# Antibody Fv variants against a DUF7296 domain-containing protein

The target, a DUF7296 domain-containing protein (residues unprefixed below): MYFTFYQSNPGGFTIVNDSVCDVVIIETDTADQANKKAEEIGIYFDGCSTGNDCPCCGDRWDAQYSDDKGTEEPELYGVPVYEVKSGLFRSQAYIYHLDGTKEVVNFRDN

The starting Fv (H: for heavy, L: for light, each numbered sequentially): VH: QVQLQQSGPELVKPGASVKISCKASGYDFTKYAISWVKQRPGEGPEWIGRINPKDGSSSSTGKFKDKATLTADKSSNTAYIHLSSLTSEDSAVYFCARIRSSGTLDYWGQGTTLTVSS VL: DIQMTQSPASLSASVGEAVTITCRLSENIEPEIAWYQQKQGKSPQLLVYRIVKLGEGVPSRFSGSGSGTQFSLKINSLQPEDFGTYYCQHSYDNLFTFGGGTKLEIK

All structures and substitution effects here are computed predictions, not measurements.

## CDR-L2 and CDR-L1 around Y77

Predicted binding verdict for H:Y32N/L:V52S/L:K53T/L:L54N: worsened. L:K53 hydrogen-bonds to Q64 and forms a salt bridge with D68, while the short, neutral threonine only grazes D68. L:S52 trades valine's packing on Y77 and G78 for a hydrogen bond to the G78 backbone. Both asparagines lose their predecessors' faint contacts. The lost charge pair and packing are plausible causes, and the starting design remains the reference.

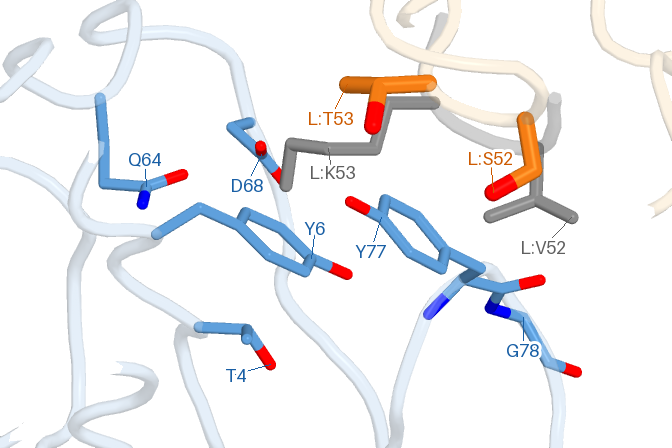
L:V52S and L:K53T near Q64, D68, Y77 and G78, with old side chains gray, new ones orange and target residues blue. Here and below, any dashes link polar atoms that lie close in one sampled model; the discussion ignores those that don't recur across predictions.

Upon H:D28K/L:E32K, the complex is predicted to form more readily, so this becomes the reference. The contacts don't explain it well. L:K32 gives up glutamate's hold on Y77 and R90 and merely brushes N9, although L:E30 takes over the R90 salt bridge and L:N28 settles against F89. H:28 makes no lasting contact either way. Added positive charge may suit this acidic target.

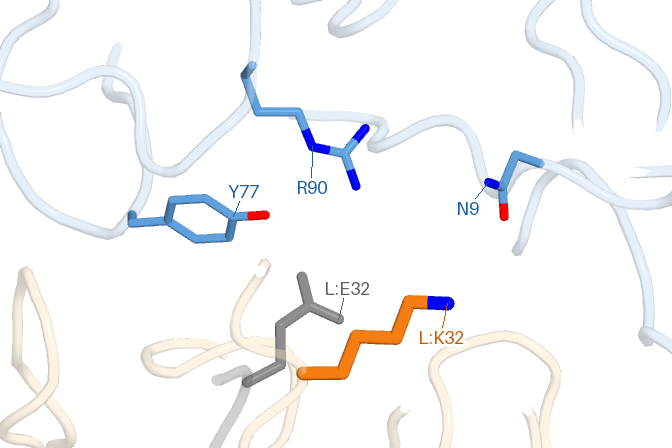
L:E32K with target N9, Y77 and R90.

The L:N28I/L:E30V/L:K32Y/L:K53Q variant's modelled grip is looser than the reference's. L:I28 still rests on F89, but L:V30 cannot pair with R90, and L:Y32 only skims S8 and R90. Glutamine at L:53 loses the Q64 hydrogen bond and the D68 salt bridge. Removing two charge pairs for so little new packing probably accounts for the drop.

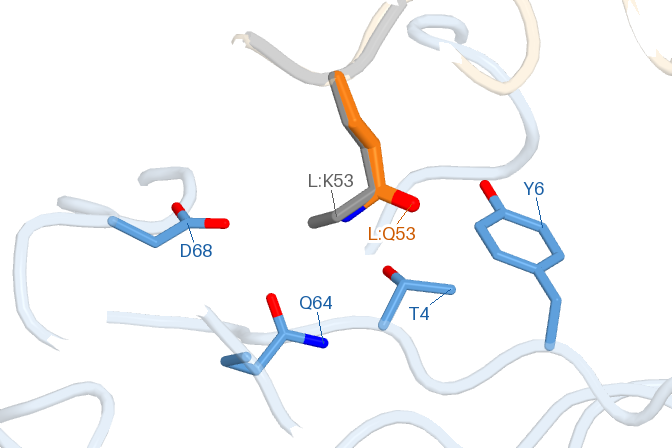
L:K53Q with target T4, Y6, Q64 and D68.

For H:T30S/L:G55L, the computed verdict is weaker binding. H:30 grazes P55 as either residue. The new leucine packs against Y65, but H:R100 loses its own packing there, and L:E56 ends up near the like-charged D67. Filling the space beside Y65 may simply disturb the neighbors.

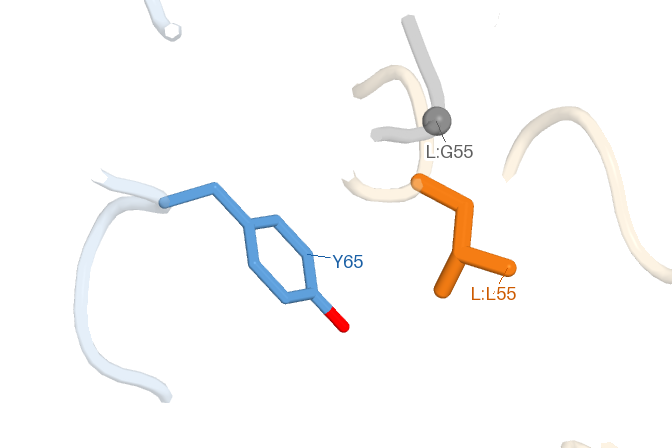
L:G55L with target Y65.

## The cysteine-rich stretch and D62

With H:K54G/H:S102A/L:I29L/L:K32E, the complex is expected to form more readily, and this is the new reference. H:G54 surrenders lysine's hydrogen bond to the C48 backbone and its packing on P55, and H:A102 loses a backbone hydrogen bond to D62. In exchange, H:Y32 now lies against C48 and D59 and hydrogen-bonds to S49, perhaps because the heavy loops can reseat. The restored L:E32 reclaims R90 from L:E30, while L:29 still just brushes F89. No single substitution can take the credit.

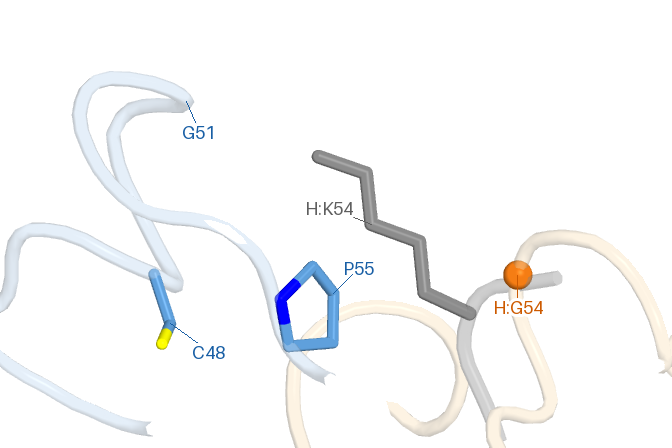
H:K54G with target C48, G51 and P55.

The predicted grip of H:R100Y/L:Y49D/L:R50N/L:V52P is far looser. No reliable bound arrangement emerges, so only the old contacts can be read. H:R100 makes a main-chain hydrogen bond with D59, L:Y49 packs on Y65, and L:V52 on Y77. L:R50 lies against Y6, hydrogen-bonds to S8 and pairs with D62. Removing two arginines and adding an aspartate likely suits this acidic surface poorly, and proline may distort CDR-L2.

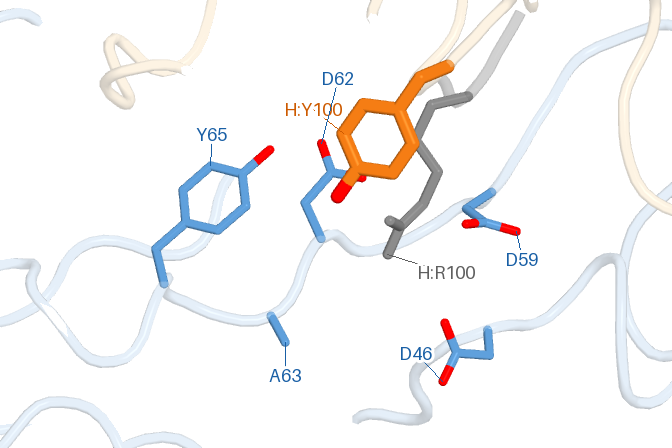
H:R100Y, laid onto the reference's pose, with target D46, D59, D62, A63 and Y65.

Modelled binding for H:N52D/L:N94F comes out worse. L:F94 gains packing on C57, but H:D52 keeps only a faint touch on P55. The hydrogen bonds from H:Y32 to S49 and from H:R100 to D59 both disappear. Either the extra negative charge or the bulky ring could be unsettling the heavy loops, despite some new contacts elsewhere.

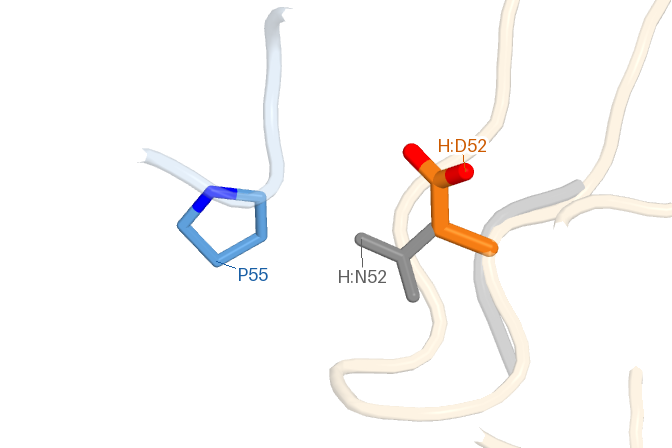
H:N52D with target P55, the old binder laid onto the new pose.

## Between the Y77 face and the heavy loops

Upon H:T104I/L:I51L, the complex is predicted to form more readily, making this the reference. H:I104 just reaches D62, where threonine has no lasting contact, and L:51 packs on Y77 before and after. The larger difference is at L:E30, which now packs against and hydrogen-bonds to Y77 and regains the R90 salt bridge. A few other light-chain packing contacts go. The new aliphatic shapes may help by positioning their neighbors.

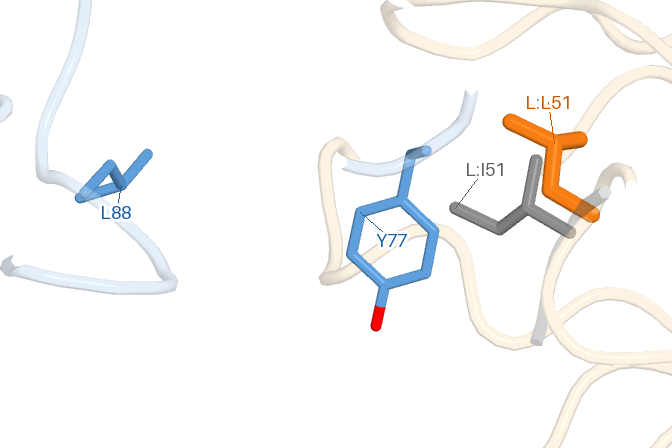
L:I51L with target Y77 and L88.

The H:Y32D/L:L29K variant's computed grip is looser. H:Y32 packs on C48 and D59 and hydrogen-bonds to S49 and D59. Aspartate does none of this and puts a negative charge beside D59. The L:E32 salt bridge to R90 also goes, though H:K31 gains one with D46. Since L:29 only brushes F89 either way, losing the tyrosine is the likelier cause.

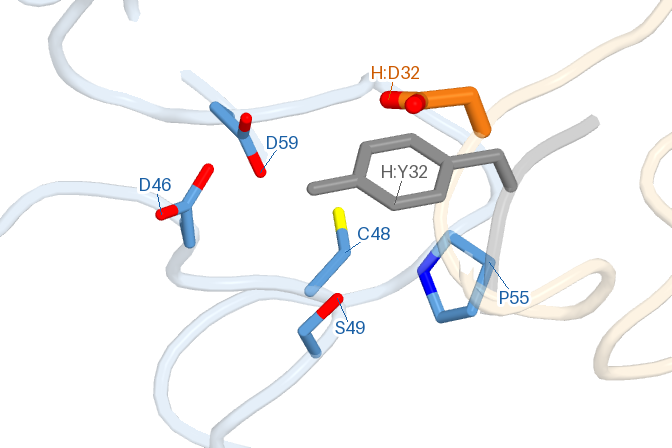
H:Y32D with target C48, S49 and D59.

Predicted binding for H:F29I/H:S58T/L:L29K/L:E30Y holds about steady, and the reference stays. Neither heavy-chain position has a lasting target contact, and L:K29 again only grazes F89. L:Y30 gives up Y77 and the R90 salt bridge, but packs on F89 and R90 and hydrogen-bonds to the F89 backbone. A large polar ring seems able to compensate for the lost charge pair.

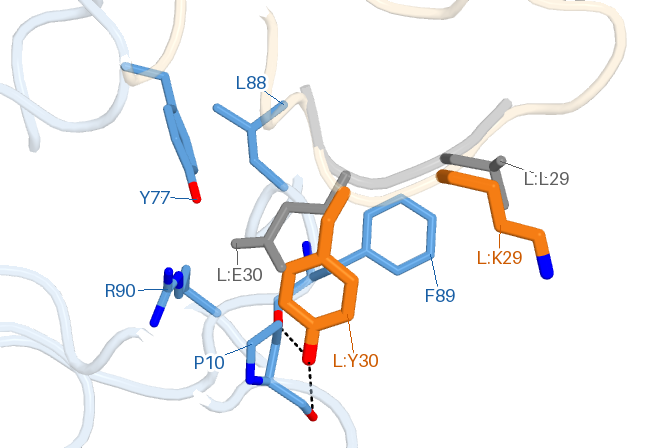
L:E30Y and L:L29K with target Y77, L88, F89 and R90.

With H:S101K/L:E30D, the complex is expected to form less readily. Lysine looks attractive beside D59 and D62, yet it only packs against them, forming no salt bridge and losing serine's hydrogen bond to D62. H:Y32 also loses its S49 bond and D59 packing. The shorter L:D30 keeps its polar contacts with Y77 and R90 but no longer packs on Y77. Side-chain length may matter at both sites.

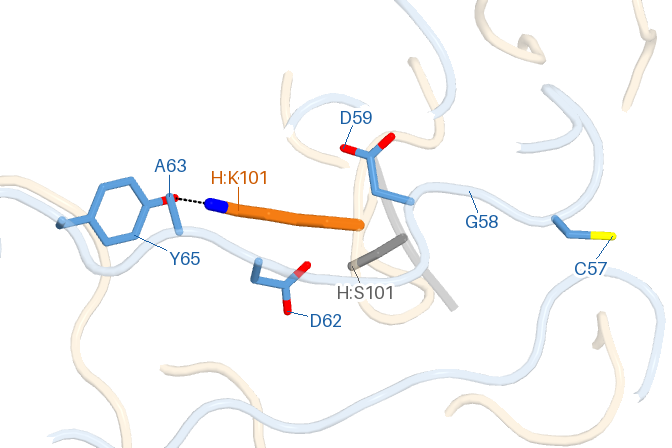
H:S101K with target D59, D62 and Y65.

The modelled grip of H:I104V/L:L51I is looser than the reference's. H:V104 no longer reaches D62, and H:S101 loses its packing on D59. L:I51 still sits on Y77, but L:E30 lets go of that ring. This mirrors the earlier gain and suggests that leucine at L:51 helps seat L:E30, although H:104 changes both times too.

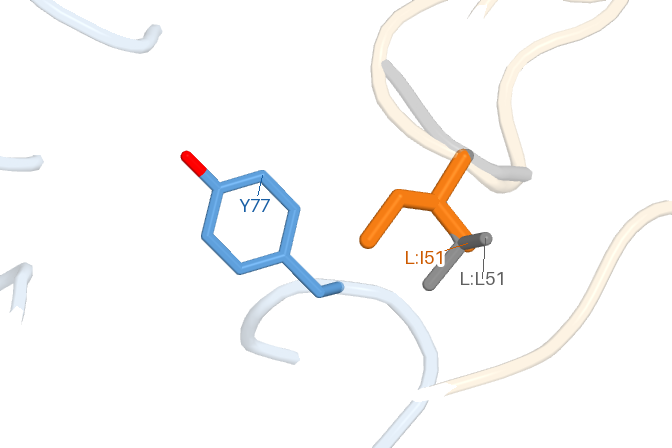
L:L51I with target Y77.

## CDR-H3 and CDR-H1 at D59

The predicted verdict for H:R100L/L:N28L is essentially unchanged binding, so the reference stands. H:L100 loses the salt bridge to D62 but keeps the main-chain hydrogen bond with D59. L:28 brushes L88 and F89 as either residue. The backbone at H:100 appears to matter more than its charge.

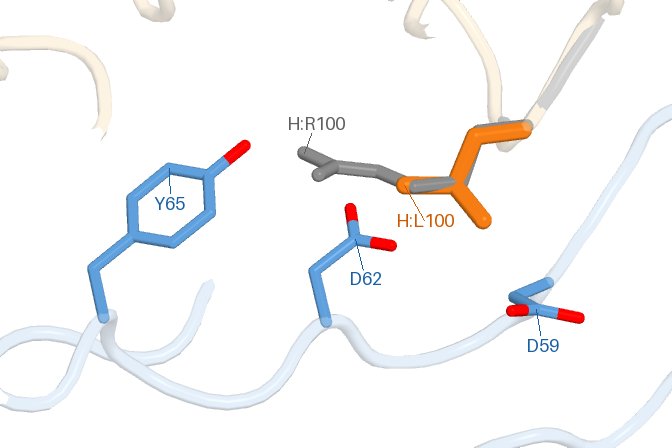
H:R100L with target D59, D62 and Y65.

Upon H:K31P/H:Y32F/H:R100L/L:L29V, the modelled complex forms less readily. H:P31 preserves the packing on C48 and S49, and L:V29 still grazes F89. Without the hydroxyl, H:F32 loses both hydrogen bonds and only skims S49 and D59. This time H:L100 loses the D59 backbone bond too, and the L:E32 bridge to R90 breaks. Given that H:R100L was just tolerated, the CDR-H1 changes are the stronger suspects.

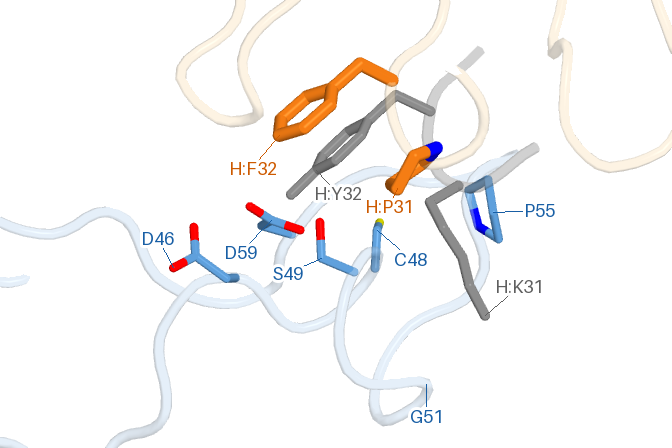
H:Y32F and H:K31P with target C48, S49 and D59.

The H:R100K/L:L29K variant's predicted grip is about the same, and it is not carried forward. H:K100 keeps the D59 backbone bond and forms salt bridges with D46, D59 and D62, where arginine pairs only with D62. L:K29 remains marginal. The extra charge pairs bring no evident gain, again pointing to the main chain.

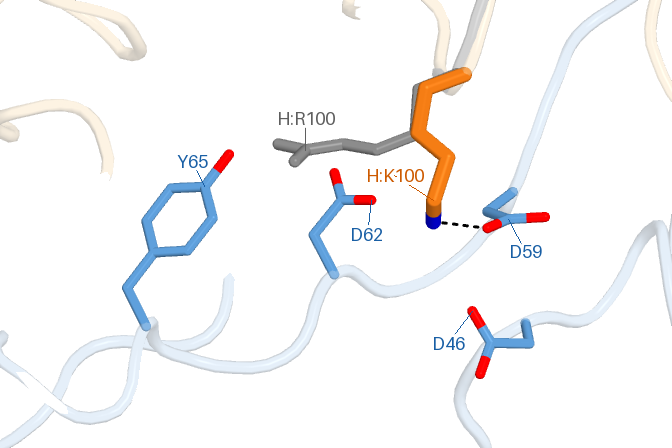
H:R100K with target D46, D59 and D62.

## The whole interface

The best design carries H:D28K/H:K54G/H:S102A/H:T104I/L:I29L/L:I51L, with L:32 back at its original glutamate. It is predicted to bind far better than the start, with a confidently modelled interface.

Its sequence: VH: QVQLQQSGPELVKPGASVKISCKASGYKFTKYAISWVKQRPGEGPEWIGRINPGDGSSSSTGKFKDKATLTADKSSNTAYIHLSSLTSEDSAVYFCARIRSAGILDYWGQGTTLTVSS VL: DIQMTQSPASLSASVGEAVTITCRLSENLEPEIAWYQQKQGKSPQLLVYRLVKLGEGVPSRFSGSGSGTQFSLKINSLQPEDFGTYYCQHSYDNLFTFGGGTKLEIK

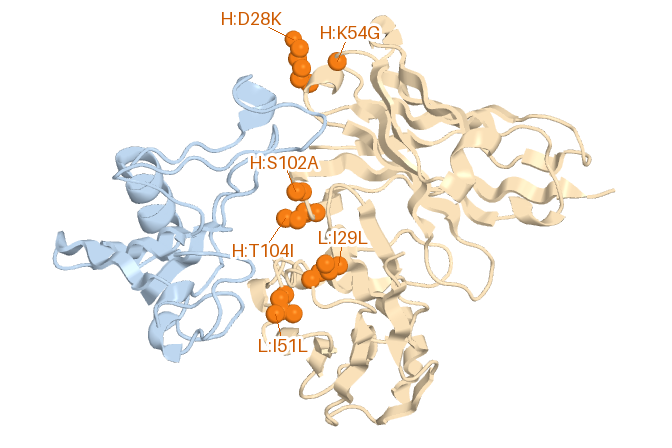
The final complex, target pale blue and binder pale orange, with side chains that differ from the start as orange spheres.

On the heavy side, the predictions favor tyrosine at H:32, with its ring against C48 and its hydroxyl available to S49 and D59. They also favor a small hydrogen-bonding residue at H:101 for D62, and a backbone at H:100 that meets D59. Arginine, lysine or leucine can provide that backbone bond.

On the light side, they favor glutamates at L:30 and L:32 facing Y77 and R90, with tyrosine a possible alternative at L:30. Leucine at L:51 and valine at L:52 cover Y77, and L:Y49 rests on Y65. Basic residues at L:50 and L:53 pair with D62 and D68. Away from the main contacts, H:K28, H:G54, H:A102 and H:I104 accompany the gains, while L:28 and L:29 seem permissive.

The predictions argue against new acids near the cysteine-rich stretch and D59, stripping the positive charges from CDR-L2, and bulk at H:101 or L:55. Every variant changes several positions, so these individual preferences remain inferences.